# Side-chain replacements in a minibinder against a HIT domain-containing protein

The target is a eukaryotic protein containing a HIT (histidine triad) domain. Its site combines a hydrophobic patch with a polar, histidine-bearing pocket and the surrounding loops, near an N-terminal helix.

Target sequence: MSDEVAAAKEAAQAYKSSDGDGAGPATVFDKILSGEWSSNKVHEDDLALAFRDISPQAPVHVIVIPKHRDGLTKLSNAREDQKDILGHLMYVAQMVGKKECPEGFRIVINDGEHGAQSVYHLHIHVLGGRQMGWPPG

The starting binder has 64 residues and three helices: GKMTRRERFEKWAFELAKEFPDTMSEEEAIKVFEKRLKEYTDNPELRTQILFAFKHFLKSLKSQ

Backbone model:
Amino acid sequence: MSDEVAAAKEAAQAYKSSDGDGAGPATVFDKILSGEWSSNKVHEDDLALAFRDISPQAPVHVIVIPKHRDGLTKLSNAREDQKDILGHLMYVAQMVGKKECPEGFRIVINDGEHGAQSVYHLHIHVLGGRQMGWPPG
Amino acid sequence: GKMTRRERFEKWAFELAKEFPDTMSEEEAIKVFEKRLKEYTDNPELRTQILFAFKHFLKSLKSQ
């Protein structure tokens, strides 16, 4: 199979998302975590990866994800024993926001279809580098 | 038979990538493709997914 057909097929697969029970198909974030797809990384530790959105909606737009999905396809699937990883992700998000957006930033987590979630791997958007509008959405 | 939505996306991405001059930077190509994707969807998360895949697709084409 040609490289261009393989890439297009992977785009179509990444295009489709599911809000399954916590074990969905591979997503774009899995490809970035494995190194199969490149990304502009701004922070990495044992638990989390932060990288720039390729289609930024603000001058600073960083995505923060857990490295291990562990059923966290969306925020509302979190178990009570996952408070530590959720706290860590929020800590990373504020560290990125503070460093990159000293005049302020917004953190967004989309949950489910009405929350406009399209990738079912928990992720936090850090948005800044301009005046953010109100209300959101 | 009729092309599926996926097949139309794949054909469109392939034909659009062939239209780019060899001197066009990856960043420029991604912005052009993003502009076209806005005709398809208003959802920026979906565009992000497709654009990461498109970037990978461009890289594979240039390696040929």

Initially, binder F52 lies against target V28, I32, W37, S39, F51 and I54, while binder E45 hydrogen-bonds to target N110, H123 and H125. Each mutant is compared with the best design so far, called the parent sequence. All structures and effects described here are computed predictions, plausible but untested by experiment.

## 1. E10Y, Q49E and L51T

The takeaway for E10Y, Q49E and L51T is that predicted binding improves greatly. Binder Y10 packs against target A8, A11 and A12, a small nonpolar surface that plausibly suits a ring better than the previously unengaged glutamate. Binder E49 keeps target V28, leaves V119 and hydrogen-bonds to Y15, while binder T51 retains leucine's contact with target I54. The pose shifts, and no replacement can be credited alone. All three are carried forward.

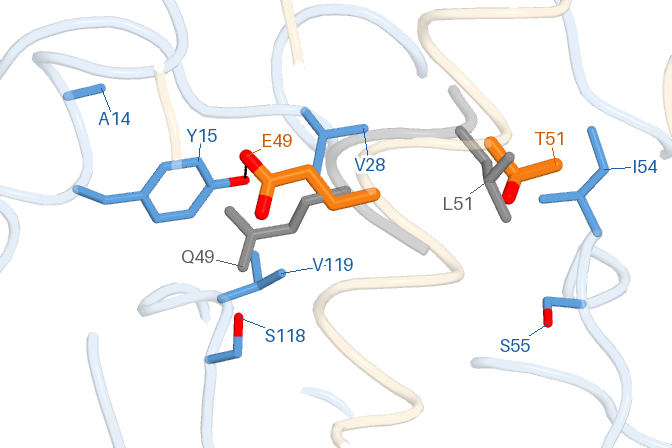
Q49E and L51T near target Y15, V28 and I54, with old side chains in gray, new ones in orange and target residues in blue. These views use one predicted model apiece and draw its polar contacts as dashes; a bond that most other predictions lack is treated as absent in the text.

## 2. E7L, L46F, K59I and S60P

When it comes to E7L, L46F, K59I and S60P, modelled binding stays about where it was. Binder position 7 still meets target A12, and position 46 still only grazes target S118. Binder positions 59 and 60 lose target S38 and E4, suggesting that these contacts are minor or compensated. The parent sequence is retained.

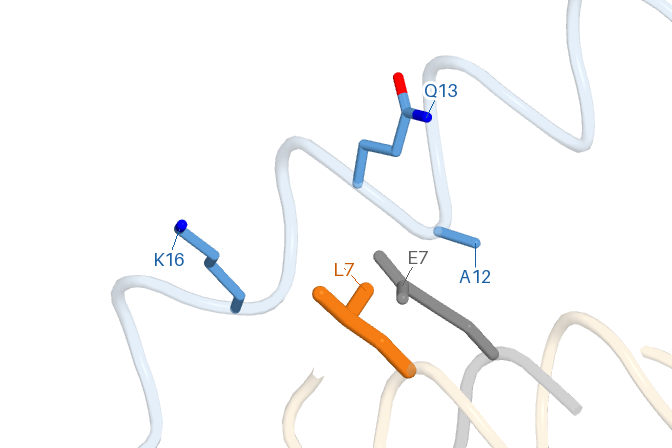
E7L beside target A12, Q13 and K16.

## 3. T4M, Y10S, I30V and H56A

The T4M, Y10S, I30V and H56A form is predicted to grip the target far less tightly. Binder S10 loses tyrosine's contacts with the target alanines, and binder M4 loses target K16. Binder A56 still touches target W37 but lacks histidine's hydrogen bond to the target E36 backbone, while binder V30 keeps target I54. Reduced coverage in a shifted pose may explain the decline, and the mutant is discarded.

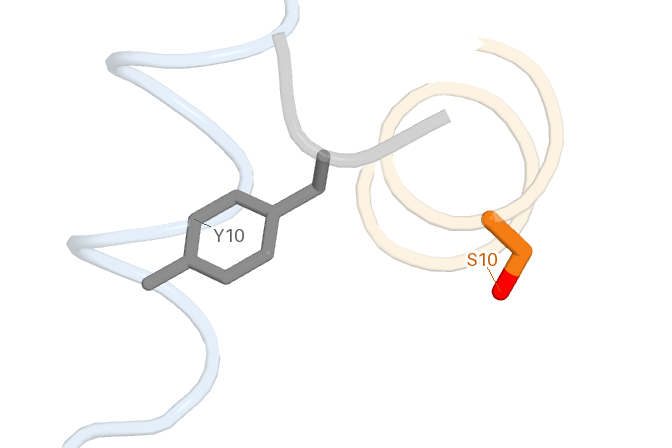
Y10S, with the old binder superimposed on the new pose and no target residue near enough to draw.

## 4. E49F and H56F

The E49F and H56F mutant's affinity is estimated to be far lower than that of the parent sequence. Phenylalanine cannot reproduce the hydrogen bonds from binder E49 to target Y15 or from binder H56 to the target E36 backbone. The mutant cannot be placed reliably, however, so this explanation is tentative. Neither replacement is kept.

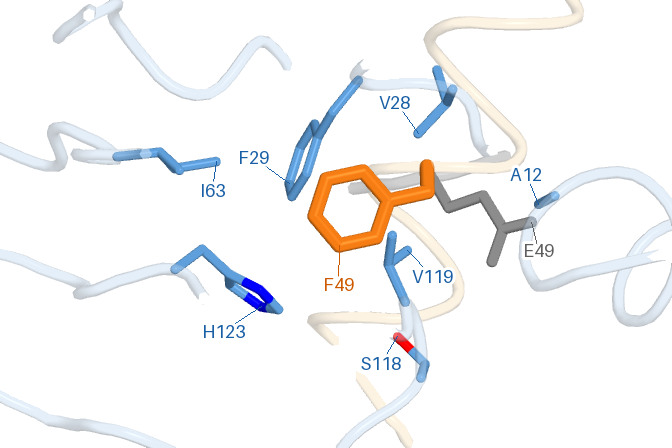
E49F with target V28, F29, V119 and H123.

## 5. E34S and A53E

For E34S and A53E, the upshot is that predicted binding deteriorates. Binder S34 keeps the hydrogen bond to target S55 but loses the accompanying packing. Binder E53 stays against target W37 and adds a hydrogen bond to target Y15 as the pose shifts. The cost of placing a charge among aromatic rings may outweigh that bond. The parent sequence stands.

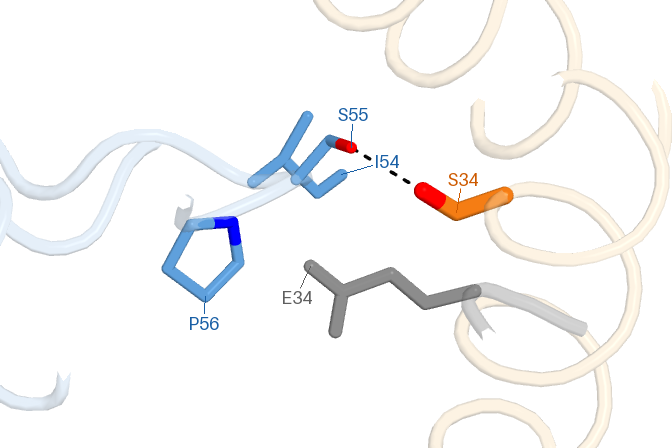
E34S beside target I54, S55 and P56.

## 6. F14I, L46I and E49K

With F14I, L46I and E49K, computed binding gets much worse, and no dependable pose emerges. In the parent sequence, binder F14 rests on target E4 and V5, binder L46 grazes target S118, and binder E49 engages target Y15 and V28. Charge reversal at position 49 is one possible cause, but it is not isolated. The mutant is set aside.

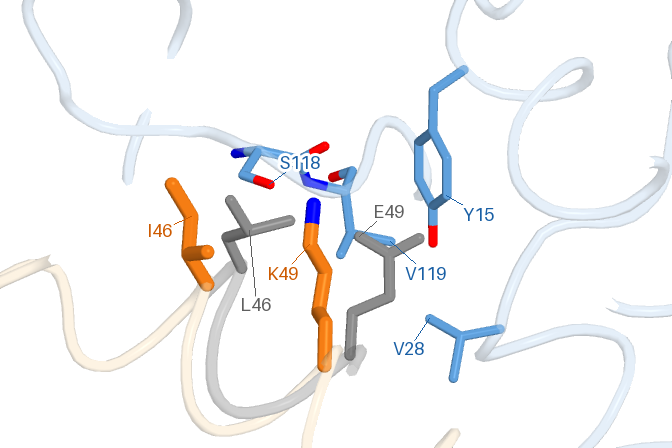
E49K and L46I, superimposed on the earlier design's pose, near target Y15, V28, S118 and V119.

## 7. M3L and K55Q

The M3L and K55Q form is expected to grip the target more tightly. Binder Q55 preserves lysine's packing against target I54, and its neutral amide adds a hydrogen bond to the target S38 backbone. Binder position 3 has no stable contact before or after, so the new bond is a plausible explanation, although the replacements are not tested separately. Both enter the parent sequence.

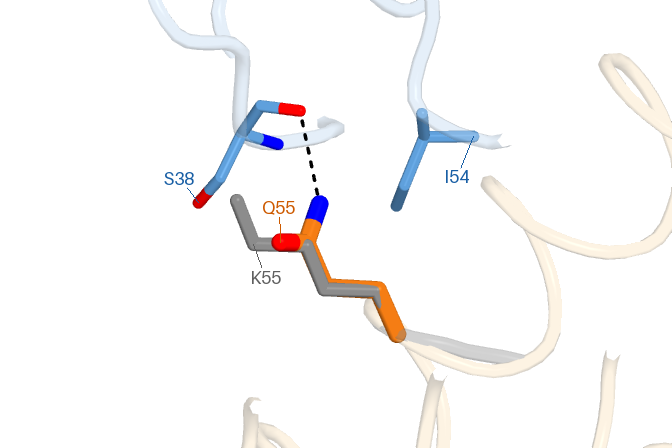
K55Q near target S38 and I54, with the old binder superimposed on the new pose.

## 8. R5K, W12F, E34D and P44A

With R5K, W12F, E34D and P44A, estimated affinity is higher than that of the parent sequence. The shorter binder D34 retains both packing and hydrogen bonding with target S55, and binder A44 meets target Q57 as proline does. Binder positions 5 and 12 remain unengaged. The contacts do not explain the gain, and all four replacements are carried forward.

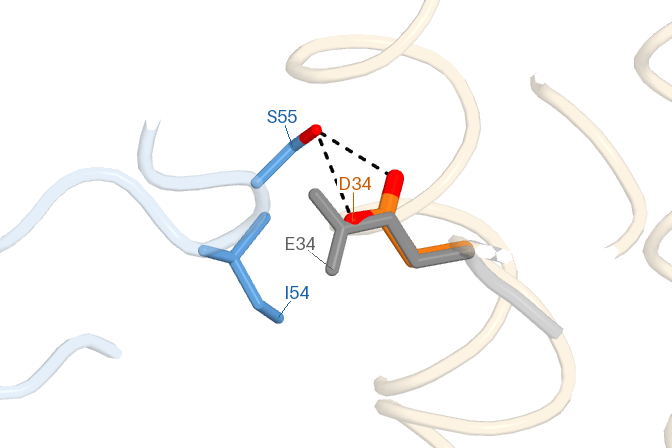
E34D near target I54 and S55, with the old binder superimposed on the new pose.

## 9. Y10F, I30L, A44V and F57L

The takeaway for Y10F, I30L, A44V and F57L is that predicted binding deteriorates sharply. Binder F10 reaches beyond target A12 to A8, A11 and Y15. Binder L30 and V44 keep target I54 and Q57, respectively, and binder position 57 stays unengaged. Elsewhere, hydrogen bonds from binder R6 to the target S118 side chain and from binder Q55 to target S38 disappear, perhaps outweighing the added packing. Nothing is carried forward.

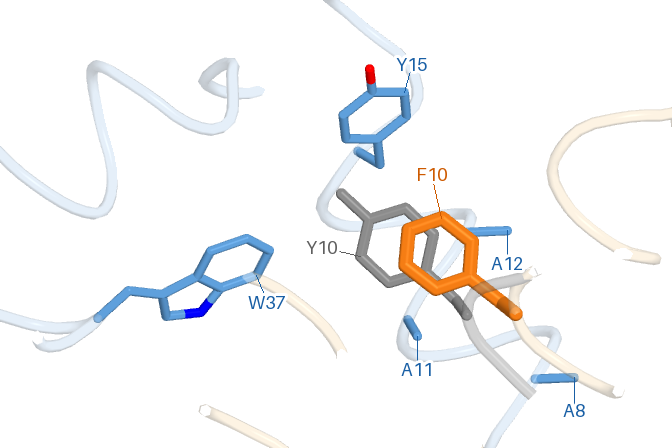
Y10F with target A8, A11, A12, Y15 and W37.

## 10. K38R, R47Q and F57Y

As for K38R, R47Q and F57Y, modelled binding is essentially unchanged. Binder R38 gains hydrogen bonds to target S55 and the P56 backbone, binder Q47 turns a glancing contact with target Q57 into a hydrogen bond, and binder Y57 brushes target A11. These gains may be offset, since binder R6 loses a bond to target S118 and binder E45 loses some pocket packing. The parent sequence is kept.

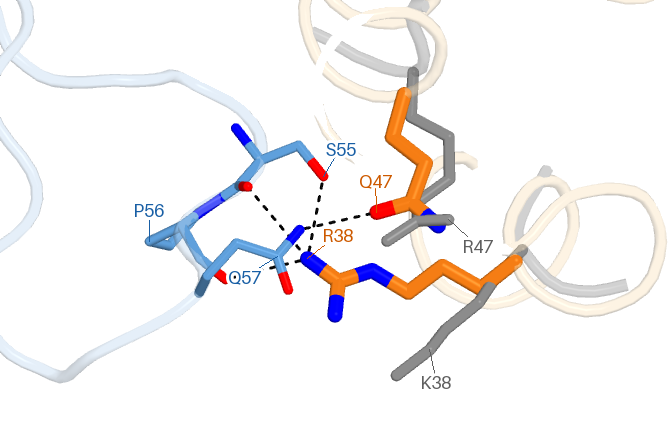
K38R and R47Q beside target S55, P56 and Q57.

## 11. R47K and F52W

The R47K and F52W form is predicted to hold the target far less tightly. Binder W52 remains on the hydrophobic patch, adding target F29 and D53 but leaving S39. Binder K47 hydrogen-bonds to target S55, which arginine only grazes, while binder Q55 loses its bond to target S38. The larger indole may fit the patch poorly, although R47K could also contribute. Both are discarded.

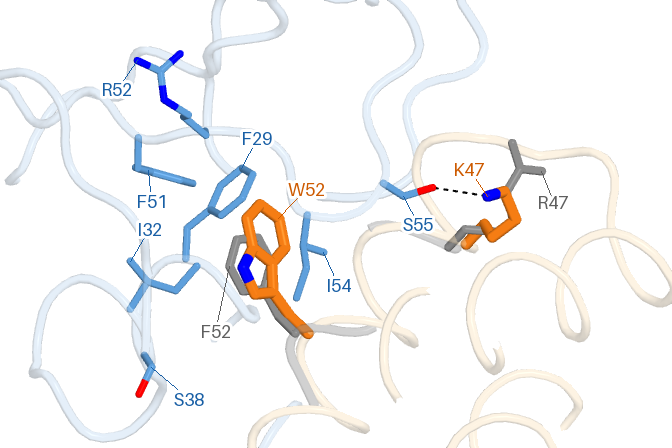
F52W and R47K with target F29, I32, F51, I54 and S55.

## 12. F57Y and S60E

The F57Y and S60E mutant's affinity is estimated to be close to that of the parent sequence. Neither original residue makes a lasting contact. Binder Y57 merely skims target A11 and binder E60 remains free, consistent with peripheral positions that tolerate polar groups. The parent sequence is unchanged.

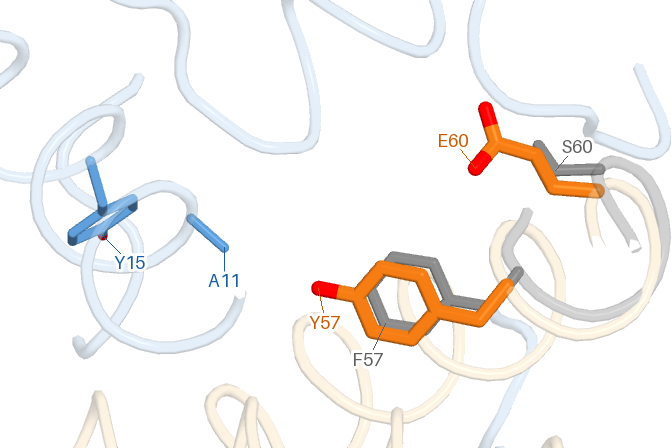
F57Y and S60E with target A11 and Y15.

## 13. L3M, K18L, R47L and F57Y

For L3M, K18L, R47L and F57Y, the result is that predicted binding weakens. Binder M3 loses the contact that leucine makes with target K9 in the parent sequence. Binder L47 still grazes target S55 and Q57, and binder positions 18 and 57 stay unengaged. The pose shifts, and lost contacts from binder R6 to target S118 and from binder E45 to target H125 may contribute. The mutant is not retained.

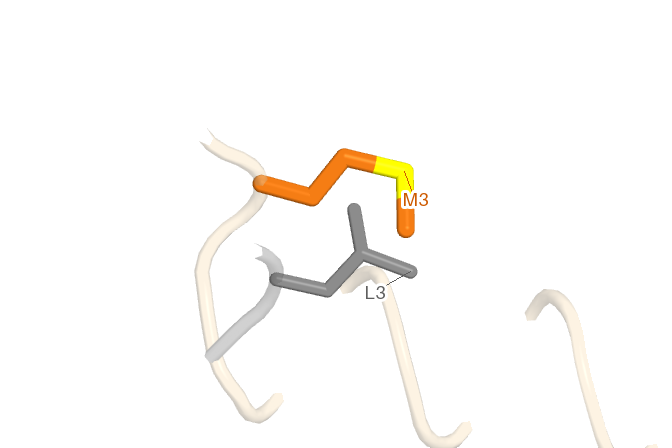
L3M, with the old binder superimposed on the new pose and no target residue near enough to draw.

## 14. F14I, I30Y and F57M

When it comes to F14I, I30Y and F57M, computed binding gets much worse. Binder Y30 loses isoleucine's packing against target I54, binder I14 newly meets target A7 and A8, and binder position 57 stays free. Hydrogen bonds from binder D34 to target S55 and from binder R6 to target S118 also vanish. New contacts elsewhere apparently cannot compensate for these loosened loop interactions, and the parent sequence stands.

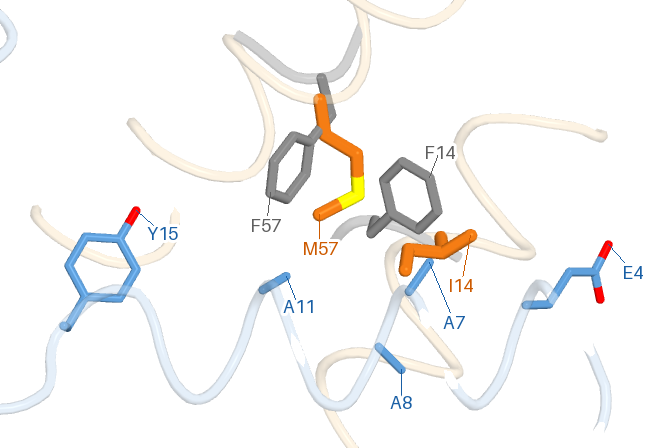
F14I and F57M with target E4, A7, A8, A11 and Y15.

## 15. G1F, E7Y, F14V and T51W

The G1F, E7Y, F14V and T51W form is expected to grip far less tightly. In the parent sequence, binder E7 and T51 touch target A12 and I54, respectively, while binder G1 and F14 are unengaged. Tryptophan may crowd target I54, but without a reliable pose this is conjecture. None of the replacements is kept.

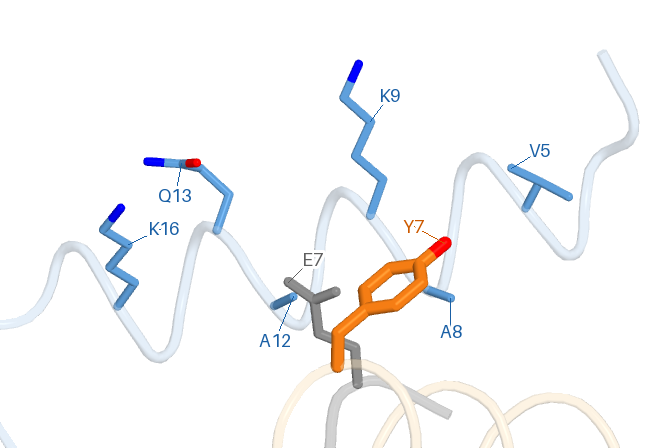
E7Y with target A8, K9, A12, Q13 and K16.

## 16. S25T and R47Q

With S25T and R47Q, estimated affinity is close to that of the parent sequence. Binder position 25 makes no stable contact in either form. Binder Q47 again gains a hydrogen bond to target Q57, possibly balanced by lost contacts from binder R6 and E45 to target S118 and from binder E45 to target H125. The parent sequence is retained.

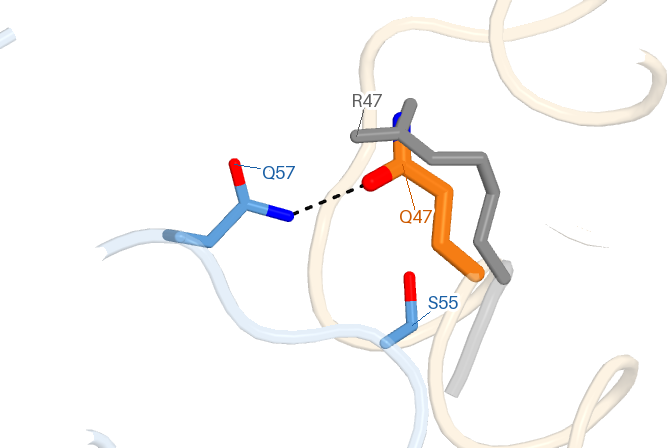
R47Q beside target S55 and Q57.

## The final design and the target's preferences

The best design is mutant 8, whose predicted binding is far better than that of the start and whose interface is modelled with confidence. It carries M3L, R5K, E10Y, W12F, E34D, P44A, Q49E, L51T and K55Q.

Final sequence: GKLTKRERFYKFAFELAKEFPDTMSEEEAIKVFDKRLKEYTDNAELRTEITFAFQHFLKSLKSQ

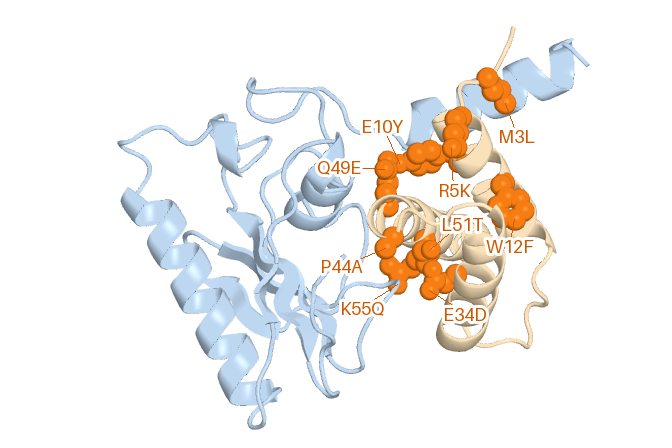
The final complex, with the target in pale blue, the binder in pale orange and side chains that differ from the start as orange spheres.

The predictions favor an interface centered on the binder's third helix. Binder F52 covers the hydrophobic patch, binder E45 hydrogen-bonds to target N110, H123 and H125, and binder T48 bonds to target D53, although these last two binder positions are never varied. Around this core, the favored binder has glutamate at 49 against target V28, alanine at 53 and histidine at 56 against target W37, and glutamine at 55 reaching the target S38 backbone. Binder I30 and the compact T51 meet target I54, binder D34 and R6 bond to target S55 and S118, respectively, and binder Y10 rests on the target's N-terminal helix.

The predictions disfavor mutants with larger aromatics at binder positions 30, 51 or 52, phenylalanine or lysine at 49, glutamate at 53, or serine at 10, though each is tested only alongside other replacements. Extra contacts alone do not ensure better predicted binding, particularly when established hydrogen bonds to the target's loops are lost.